Engineer: The target is quinol monooxygenase YgiN from Seleniivibrio: MFIIHVKATLKEGYAEKFLNGLLNVRPDVLKEDGCREYTITILGDQVFCFEIWESDAHLDAHMKQPYMVEFFEKSKDWHEKDIEIKKYEVAQ

The starting nanobody is: QLQLVESGGGLVQAGGSLRLSCTASGSIFDAGWFRQGPGKEREFVAYISLMGASTYYADSVKGRFTISRDNAKNTLYLQMNSLKSEDTAVYYCAAGRFPGGRFSVWGKGTRVTVSS

In silico complex, binder last:
């Protein structure tokens, strides 16, 4: 079990579109096997996703879900910077 | 701009081993290694998913090559064992900037020469 923190920095005018896209898929993500948390926040031109996954295999499967692939393809040109991902171990 | 830089190429005797590294300037998703031999088209060598739970290899390298990654270092590896003259090529790392397994970023390559 681990935490994923995703930071997306969007071009001016695209952060709300990106947020809404993630909010639209969130109900499906929460039903995925191994998803314990999927919380999206916004600050200015940055969108953050706080995630908890049971295993590496669960997160890999999530990244291949058609709705995730479709959303990132649709939004690929909205980013000001490359997506940042950090993994944190869950303390006992 | 996300960049990939390969290293670890060189001259090696047949039957020998070599380890290639690919360092990314930031976070990368699905990743892989490709190679281009003299006068040939670029061909797939190996694939690894974001978290490393899935790997795939070309039949020509299966059992001899191992792909791995260290996401804390944004680094991709290719361990090459039991090298053959047919493995002589420029090796390229490739990665996706986004989920979905697409390779949108490529390194400039590192040369591997296997002598008999």
């Amino acid at each position: 079990m681990f935490i994923i923190h995703v930071k997306a920095t969007l071009k001016e005018g695209y952060a709300e579109k990106f947020l809404n896209g993630l909010l639209n898929v969130r109900p499906d993500v929460l039903k995925e096997d191994g998803c314990r948390e999927y919380t999206i926040t916004i600050l200015g031109d940055q969108v953050f996703c706080f995630e908890i996954w049971e295993s590496d295999a669960h997160l890999d499967a999530h990244m291949k879900q058609p709705y995730m692939v479709e959303f990132f393809e649709k939004s690929k040109d909205w980013h000001e910077k490359d997506i940042e991902i950090k993994k944190y171990e869950v303390a006992q | 701009q996300l960049q990939l830089v390969e290293s670890g190429g060189g001259l090696v005797q047949a039957g020998g081993s070599l380890r290639l590294s690919c360092t990314a300037s930031g976070s990368i998703f699905d990743a892989g290694w490709f190679r281009q031999g003299p006068g040939k088209e670029r061909e797939f060598v190996a694939y690894i998913s974001l978290m490393g739970a899935s790997t795939y290899y070309a039949d020509s390298v299966k059992g001899r090559f191992t792909i791995s990654r260290d996401n804390a270092k944004n680094t991709l590896y290719l361990q090459m064992n039991s090298l053959k003259s047919e493995d002589t090529a420029v090796y390229y790392c490739a990665a996706g900037r986004f989920p979905g397994g697409r390779f949108s970023v490529w390194g400039k390559g590192t040369r591997v020469t296997v002598s008999s």

Analyst: All structures and binding effects here are computed predictions, not measurements.

Engineer: What happens with binder edits G to K at position 96 and F to R at position 98?

Analyst: G96 has no stable target contact, while F98 rests against target F72, K76, H79 and I83. The design is predicted to boost binding greatly and becomes the parent sequence. R98 keeps F72 and K76 and forms a salt bridge with target E73, which may outweigh repulsion from K76. Binder S27 gains target E84, while binder D30 and Y47 lose their bonds to target K64. K96 makes no lasting contact, but neither edit can be credited alone.

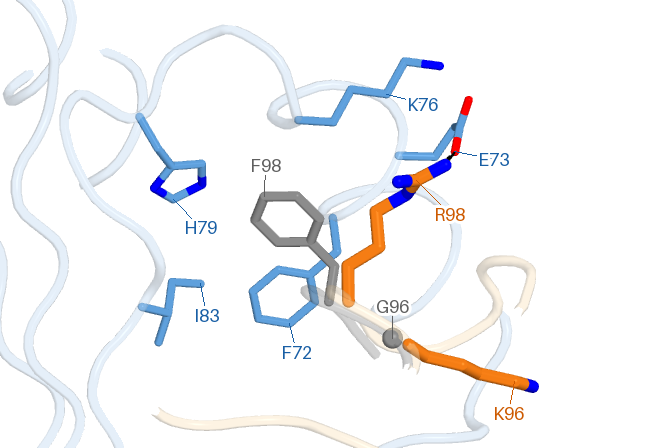
G to K at position 96 and F to R at position 98 near target F72, E73 and K76, with old side chains gray, new ones orange and target residues blue. In every panel, a dashed line is a polar contact in that particular model; the description keeps to bonds found in a majority of the models.

Engineer: And D to Q at position 30 with P to Y at position 99?

Analyst: D30 grazes target K64, and P99 sits against target M63 and F72. This design is far inferior by the score, with no reliable bound model. Tyrosine may be too bulky for proline's hydrophobic niche.

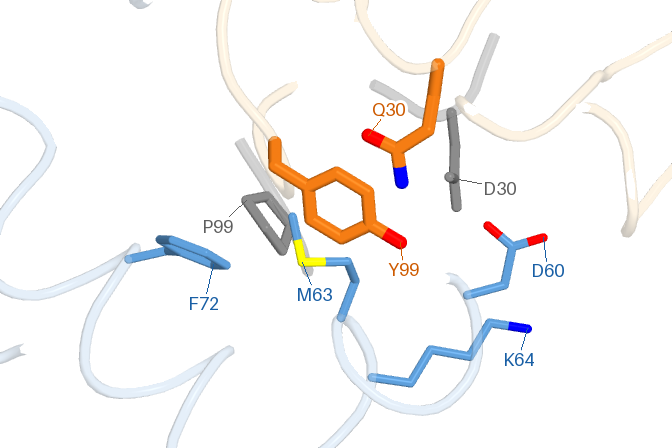
D to Q at position 30 and P to Y at position 99, with target M63, K64 and F72.

Engineer: What about L to K at position 50 and M to N at position 51?

Analyst: Both backbones hydrogen-bond to target D60. L50 touches target M63, and M51 nestles among target F2, D56, L59, D60 and K87. The pair is expected to reduce affinity sharply. No convincing complex emerges, perhaps because polar side chains replace hydrophobic packing.

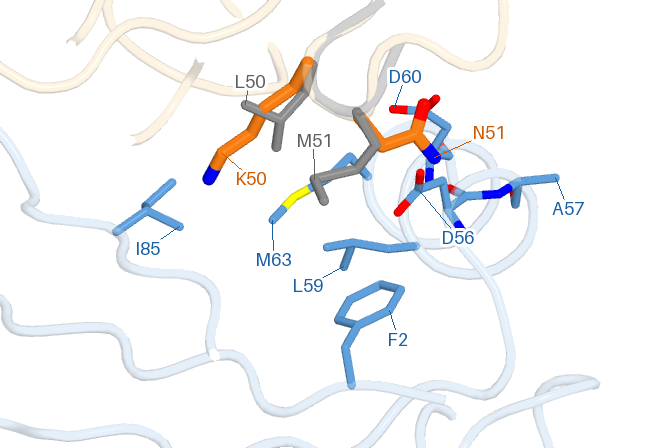
L to K at position 50 and M to N at position 51, overlaid on the parent pose near target F2, D60 and M63.

Engineer: S to H at position 49?

Analyst: S49 touches and hydrogen-bonds to target D60. Histidine is predicted to impair binding severely. Its placement is uncertain, but the ring probably cannot fit where the small hydroxyl does.

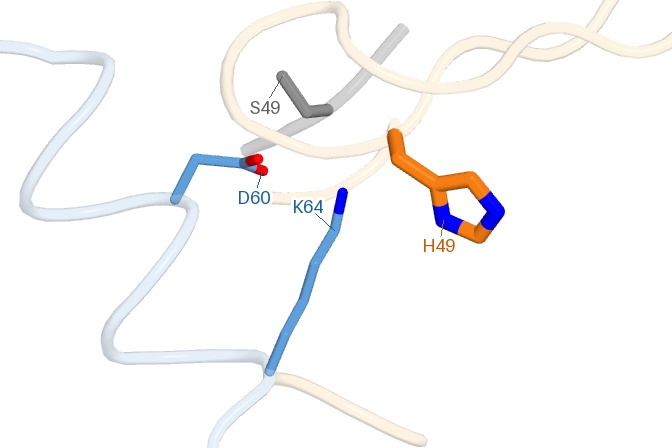
S to H at position 49, with target D60 and K64.

Engineer: G to P at position 101?

Analyst: G101 has no persistent target contact. The design is far inferior by the score. Proline makes none either, but binder R98 loses target E73, while binder D30 and Y47 regain target K64. Proline's rigid backbone may reshape the loop.

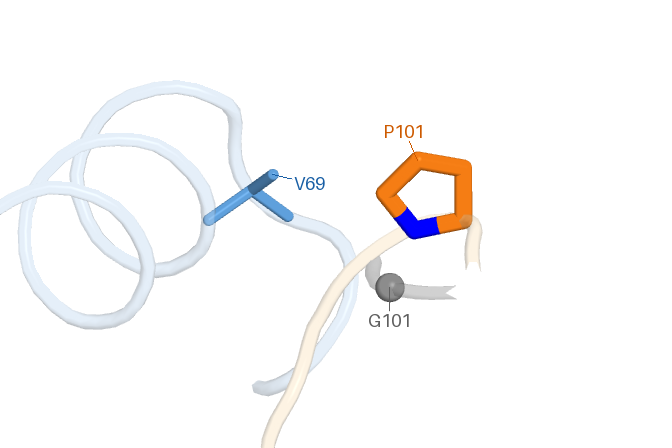
G to P at position 101, with target V69.

Engineer: How about L to V at position 50 plus M to Y at position 51?

Analyst: L50 meets target M63, and M51 occupies the patch around target F2 and L59. These edits are predicted to diminish binding greatly, leaving no dependable pose. Both replacements are largely hydrophobic, so shape probably matters too.

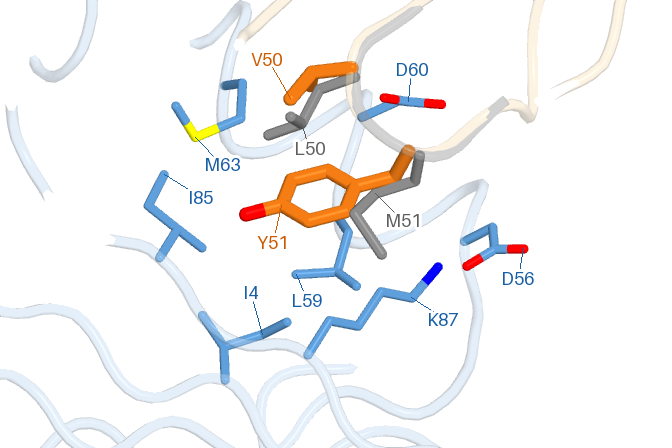
L to V at position 50 and M to Y at position 51, with target L59, D60 and M63.

Engineer: I to M at position 28?

Analyst: I28 has no regular partner on the target. The edit is expected to enhance affinity and joins the parent sequence. Methionine has no partner either, but binder L2 gains a backbone hydrogen bond to target D82, and binder F29 and L50 reach target I83 and I85, respectively. The effect may be indirect, through loop positioning.

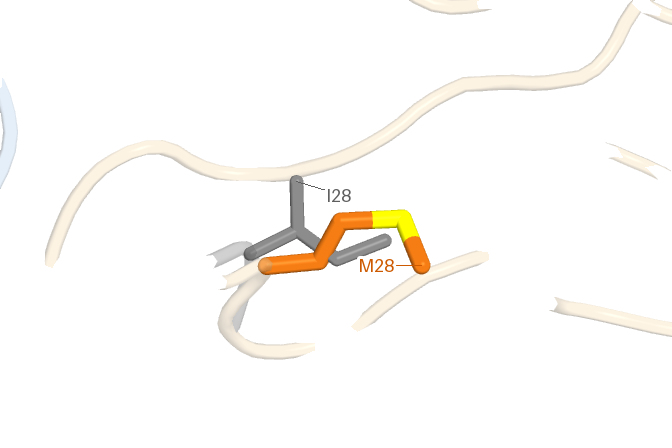
I to M at position 28, with no target residue near enough to draw.

Engineer: M to G at position 51 with R to Y at position 98?

Analyst: M51 covers the patch around target F2, and R98 pairs with target E73. The design is predicted to impair binding heavily. Glycine keeps only the backbone bond to target D60, and tyrosine replaces the salt bridge with a hydrogen bond. Lost packing and lost charge could both contribute.

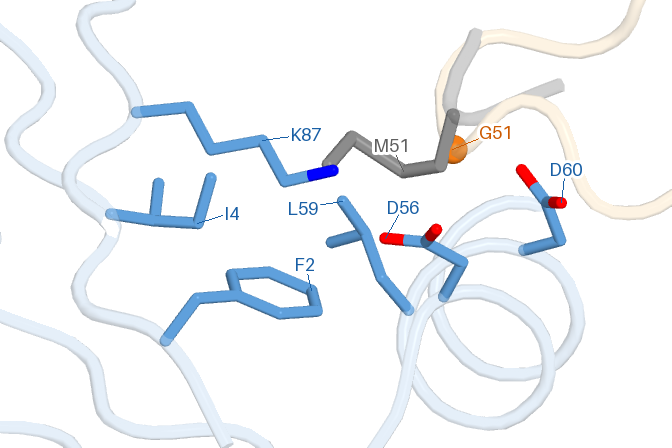
M to G at position 51, with target F2, L59, D60 and K87.

Engineer: What if R to Y at position 98 comes with P to A at position 99?

Analyst: R98 contacts target F72, E73 and K76, and P99 contacts target M63 and F72. This is expected to reduce affinity substantially. Those partners remain, but the salt bridge becomes a hydrogen bond, and packing along target I83 to I85 thins. The charge or proline's rigidity may help seat the binder.

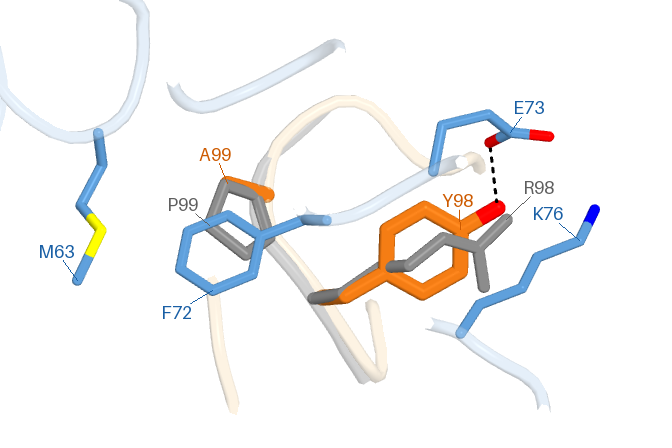
R to Y at position 98 and P to A at position 99, with target M63, F72 and E73.

Engineer: S to H at position 27?

Analyst: S27 lies against target E84 and I85, hydrogen-bonding to the latter's backbone. Histidine is far inferior by the score. It retains only the I85 packing, and binder L2 and L50 lose target D82 and I85, respectively. Serine's hydroxyl probably pins this loop to the target strand.

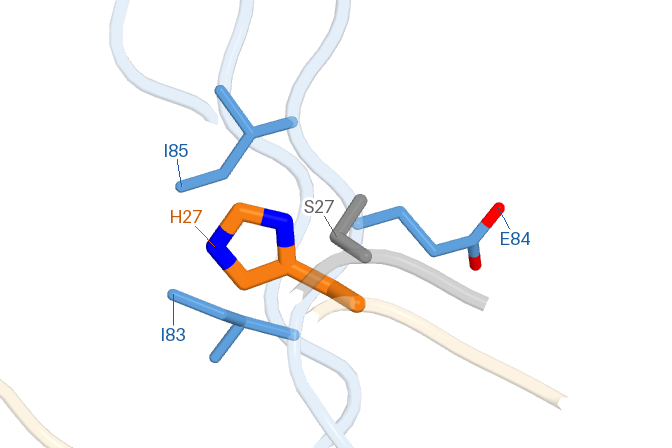
S to H at position 27, with target I83, E84 and I85.

Engineer: M to L at position 51 and R to Y at position 98?

Analyst: M51 reaches target F2, L59 and K87, among others, while R98 bridges to target E73. The combination is predicted to diminish binding steeply and yields no trustworthy pose. Leucine may fit less well than flexible methionine, but the tyrosine prevents judging it separately.

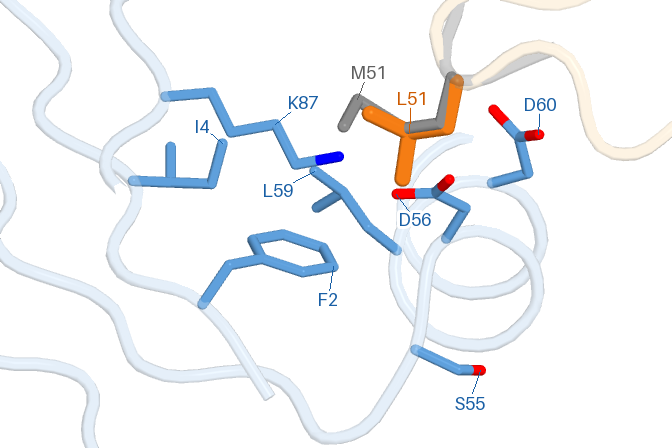
M to L at position 51, overlaid on the parent pose near target F2, L59 and K87.

Engineer: P to M at position 99?

Analyst: P99 leans on target M63 and F72. Methionine is expected to reduce affinity greatly. The bound arrangement is unresolved, though the site plausibly prefers a compact, rigid ring to a long chain.

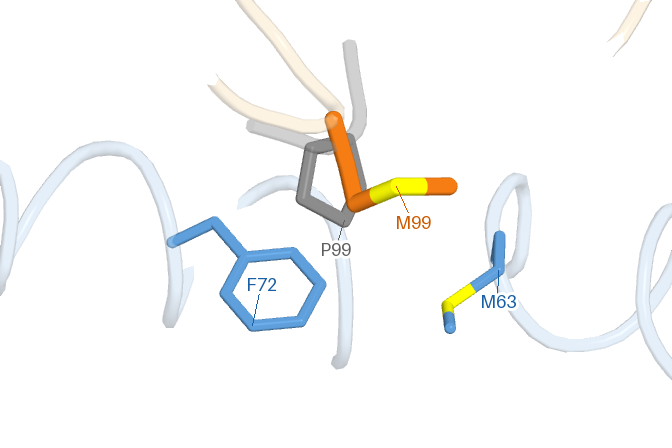
P to M at position 99, with target M63 and F72.

Engineer: S to Q at position 49?

Analyst: S49 hydrogen-bonds to target D60. Glutamine is far inferior by the score, without a credible pose. Like histidine, it can donate hydrogen bonds, which suggests size is the obstacle.

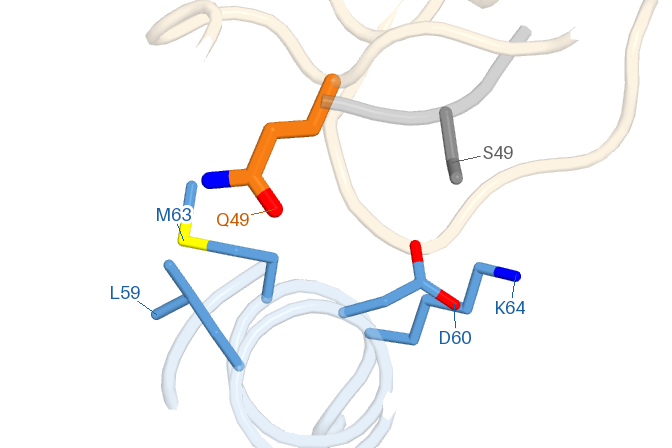
S to Q at position 49, with target D60, M63 and K64.

Engineer: And S to F at position 49 with L to V at position 50?

Analyst: Both residues bond to target D60, and L50 also touches target M63 and I85. The design is predicted to impair binding severely and cannot be placed reliably. Phenylalanine may crowd D60, and valine may fall short of leucine's partners.

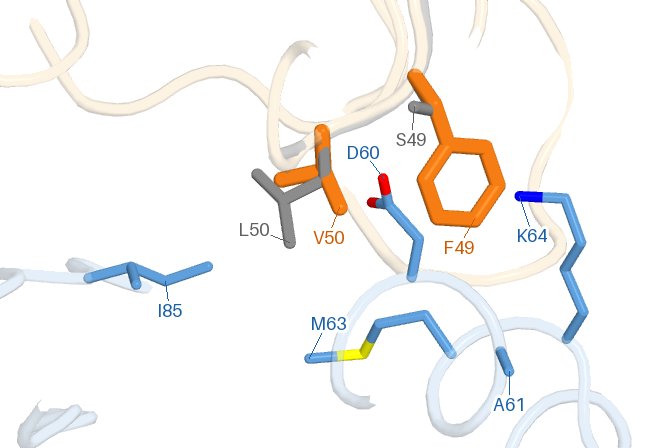
S to F at position 49 and L to V at position 50, overlaid on the parent pose near target D60, M63 and I85.

Engineer: S to V at position 27 and R to Y at position 97?

Analyst: S27 bonds to the backbone of target I85, and R97 forms a salt bridge with target D82. The pair is predicted to diminish binding greatly. Valine merely touches I85, tyrosine hydrogen-bonds to D82, and binder L2 and F29 lose contacts. Either altered polar link could be responsible.

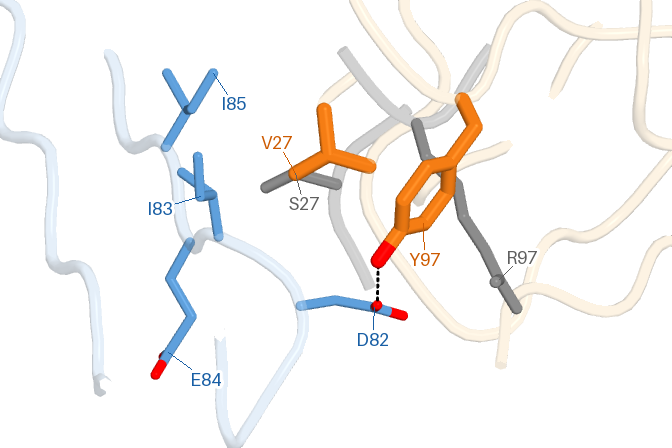
S to V at position 27 and R to Y at position 97, with target D82 and I85.

Engineer: S to D at position 54 and R to E at position 102?

Analyst: S54 just brushes target D60, and R102 has no sustained contact. This design is predicted to improve binding and becomes the parent sequence. D54 forms a salt bridge with target K64, perhaps outweighing repulsion from D60. Binder G52 gains a backbone bond to D60, while binder R98 loses packing against target E73 but keeps their salt bridge. E102 stays off the target, though it may contribute.

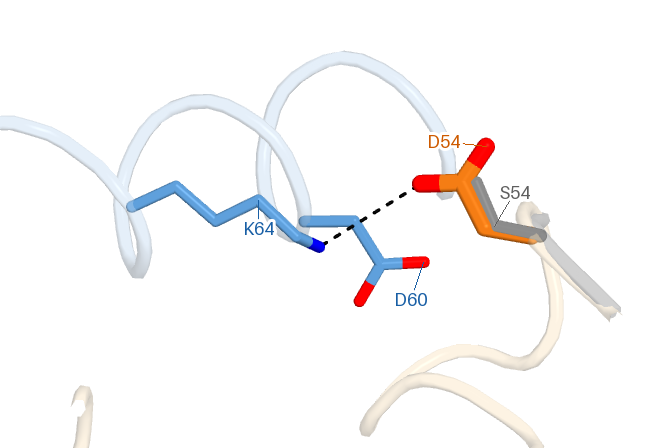
S to D at position 54, with target D60 and K64.

Engineer: Which design is best overall?

Analyst: That last one, far superior to the start by the score and with a confidently modelled interface, carries M28, D54, K96, R98 and E102: QLQLVESGGGLVQAGGSLRLSCTASGSMFDAGWFRQGPGKEREFVAYISLMGADTYYADSVKGRFTISRDNAKNTLYLQMNSLKSEDTAVYYCAAKRRPGGEFSVWGKGTRVTVSS

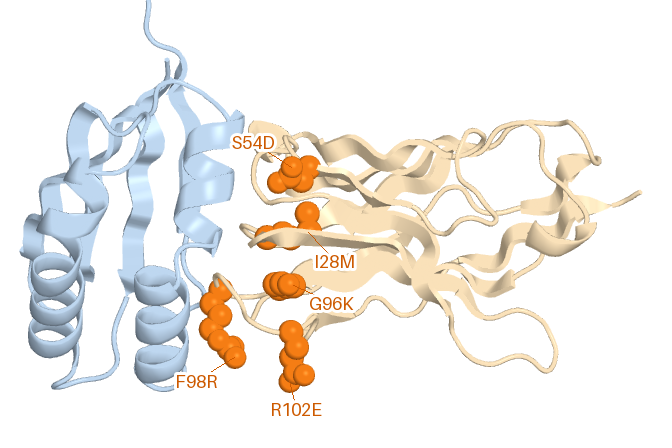
The final complex, with the target pale blue, the binder pale orange and side chains differing from the start as orange spheres.

Engineer: What does this target want from a binder?

Analyst: The predictions favor surrounding target D60 with a small hydroxyl at binder position 49 and backbone hydrogen bonds from positions 50 to 53. They favor hydrophobic packing from binder M51 near target F2 and L59, binder F29 and L50 on target M63 and I85, and binder P99 on target M63 and F72.

Binder S27 should keep its bond to the target strand, and the charges of binder R97, R98 and D54 suit target D82, E73 and K64, respectively. The predictions argue against larger side chains at binder positions 27, 49 and 99, and against proline at 101. Replacing binder L50, M51, R97 or R98 also looks costly, though that evidence comes only from paired edits.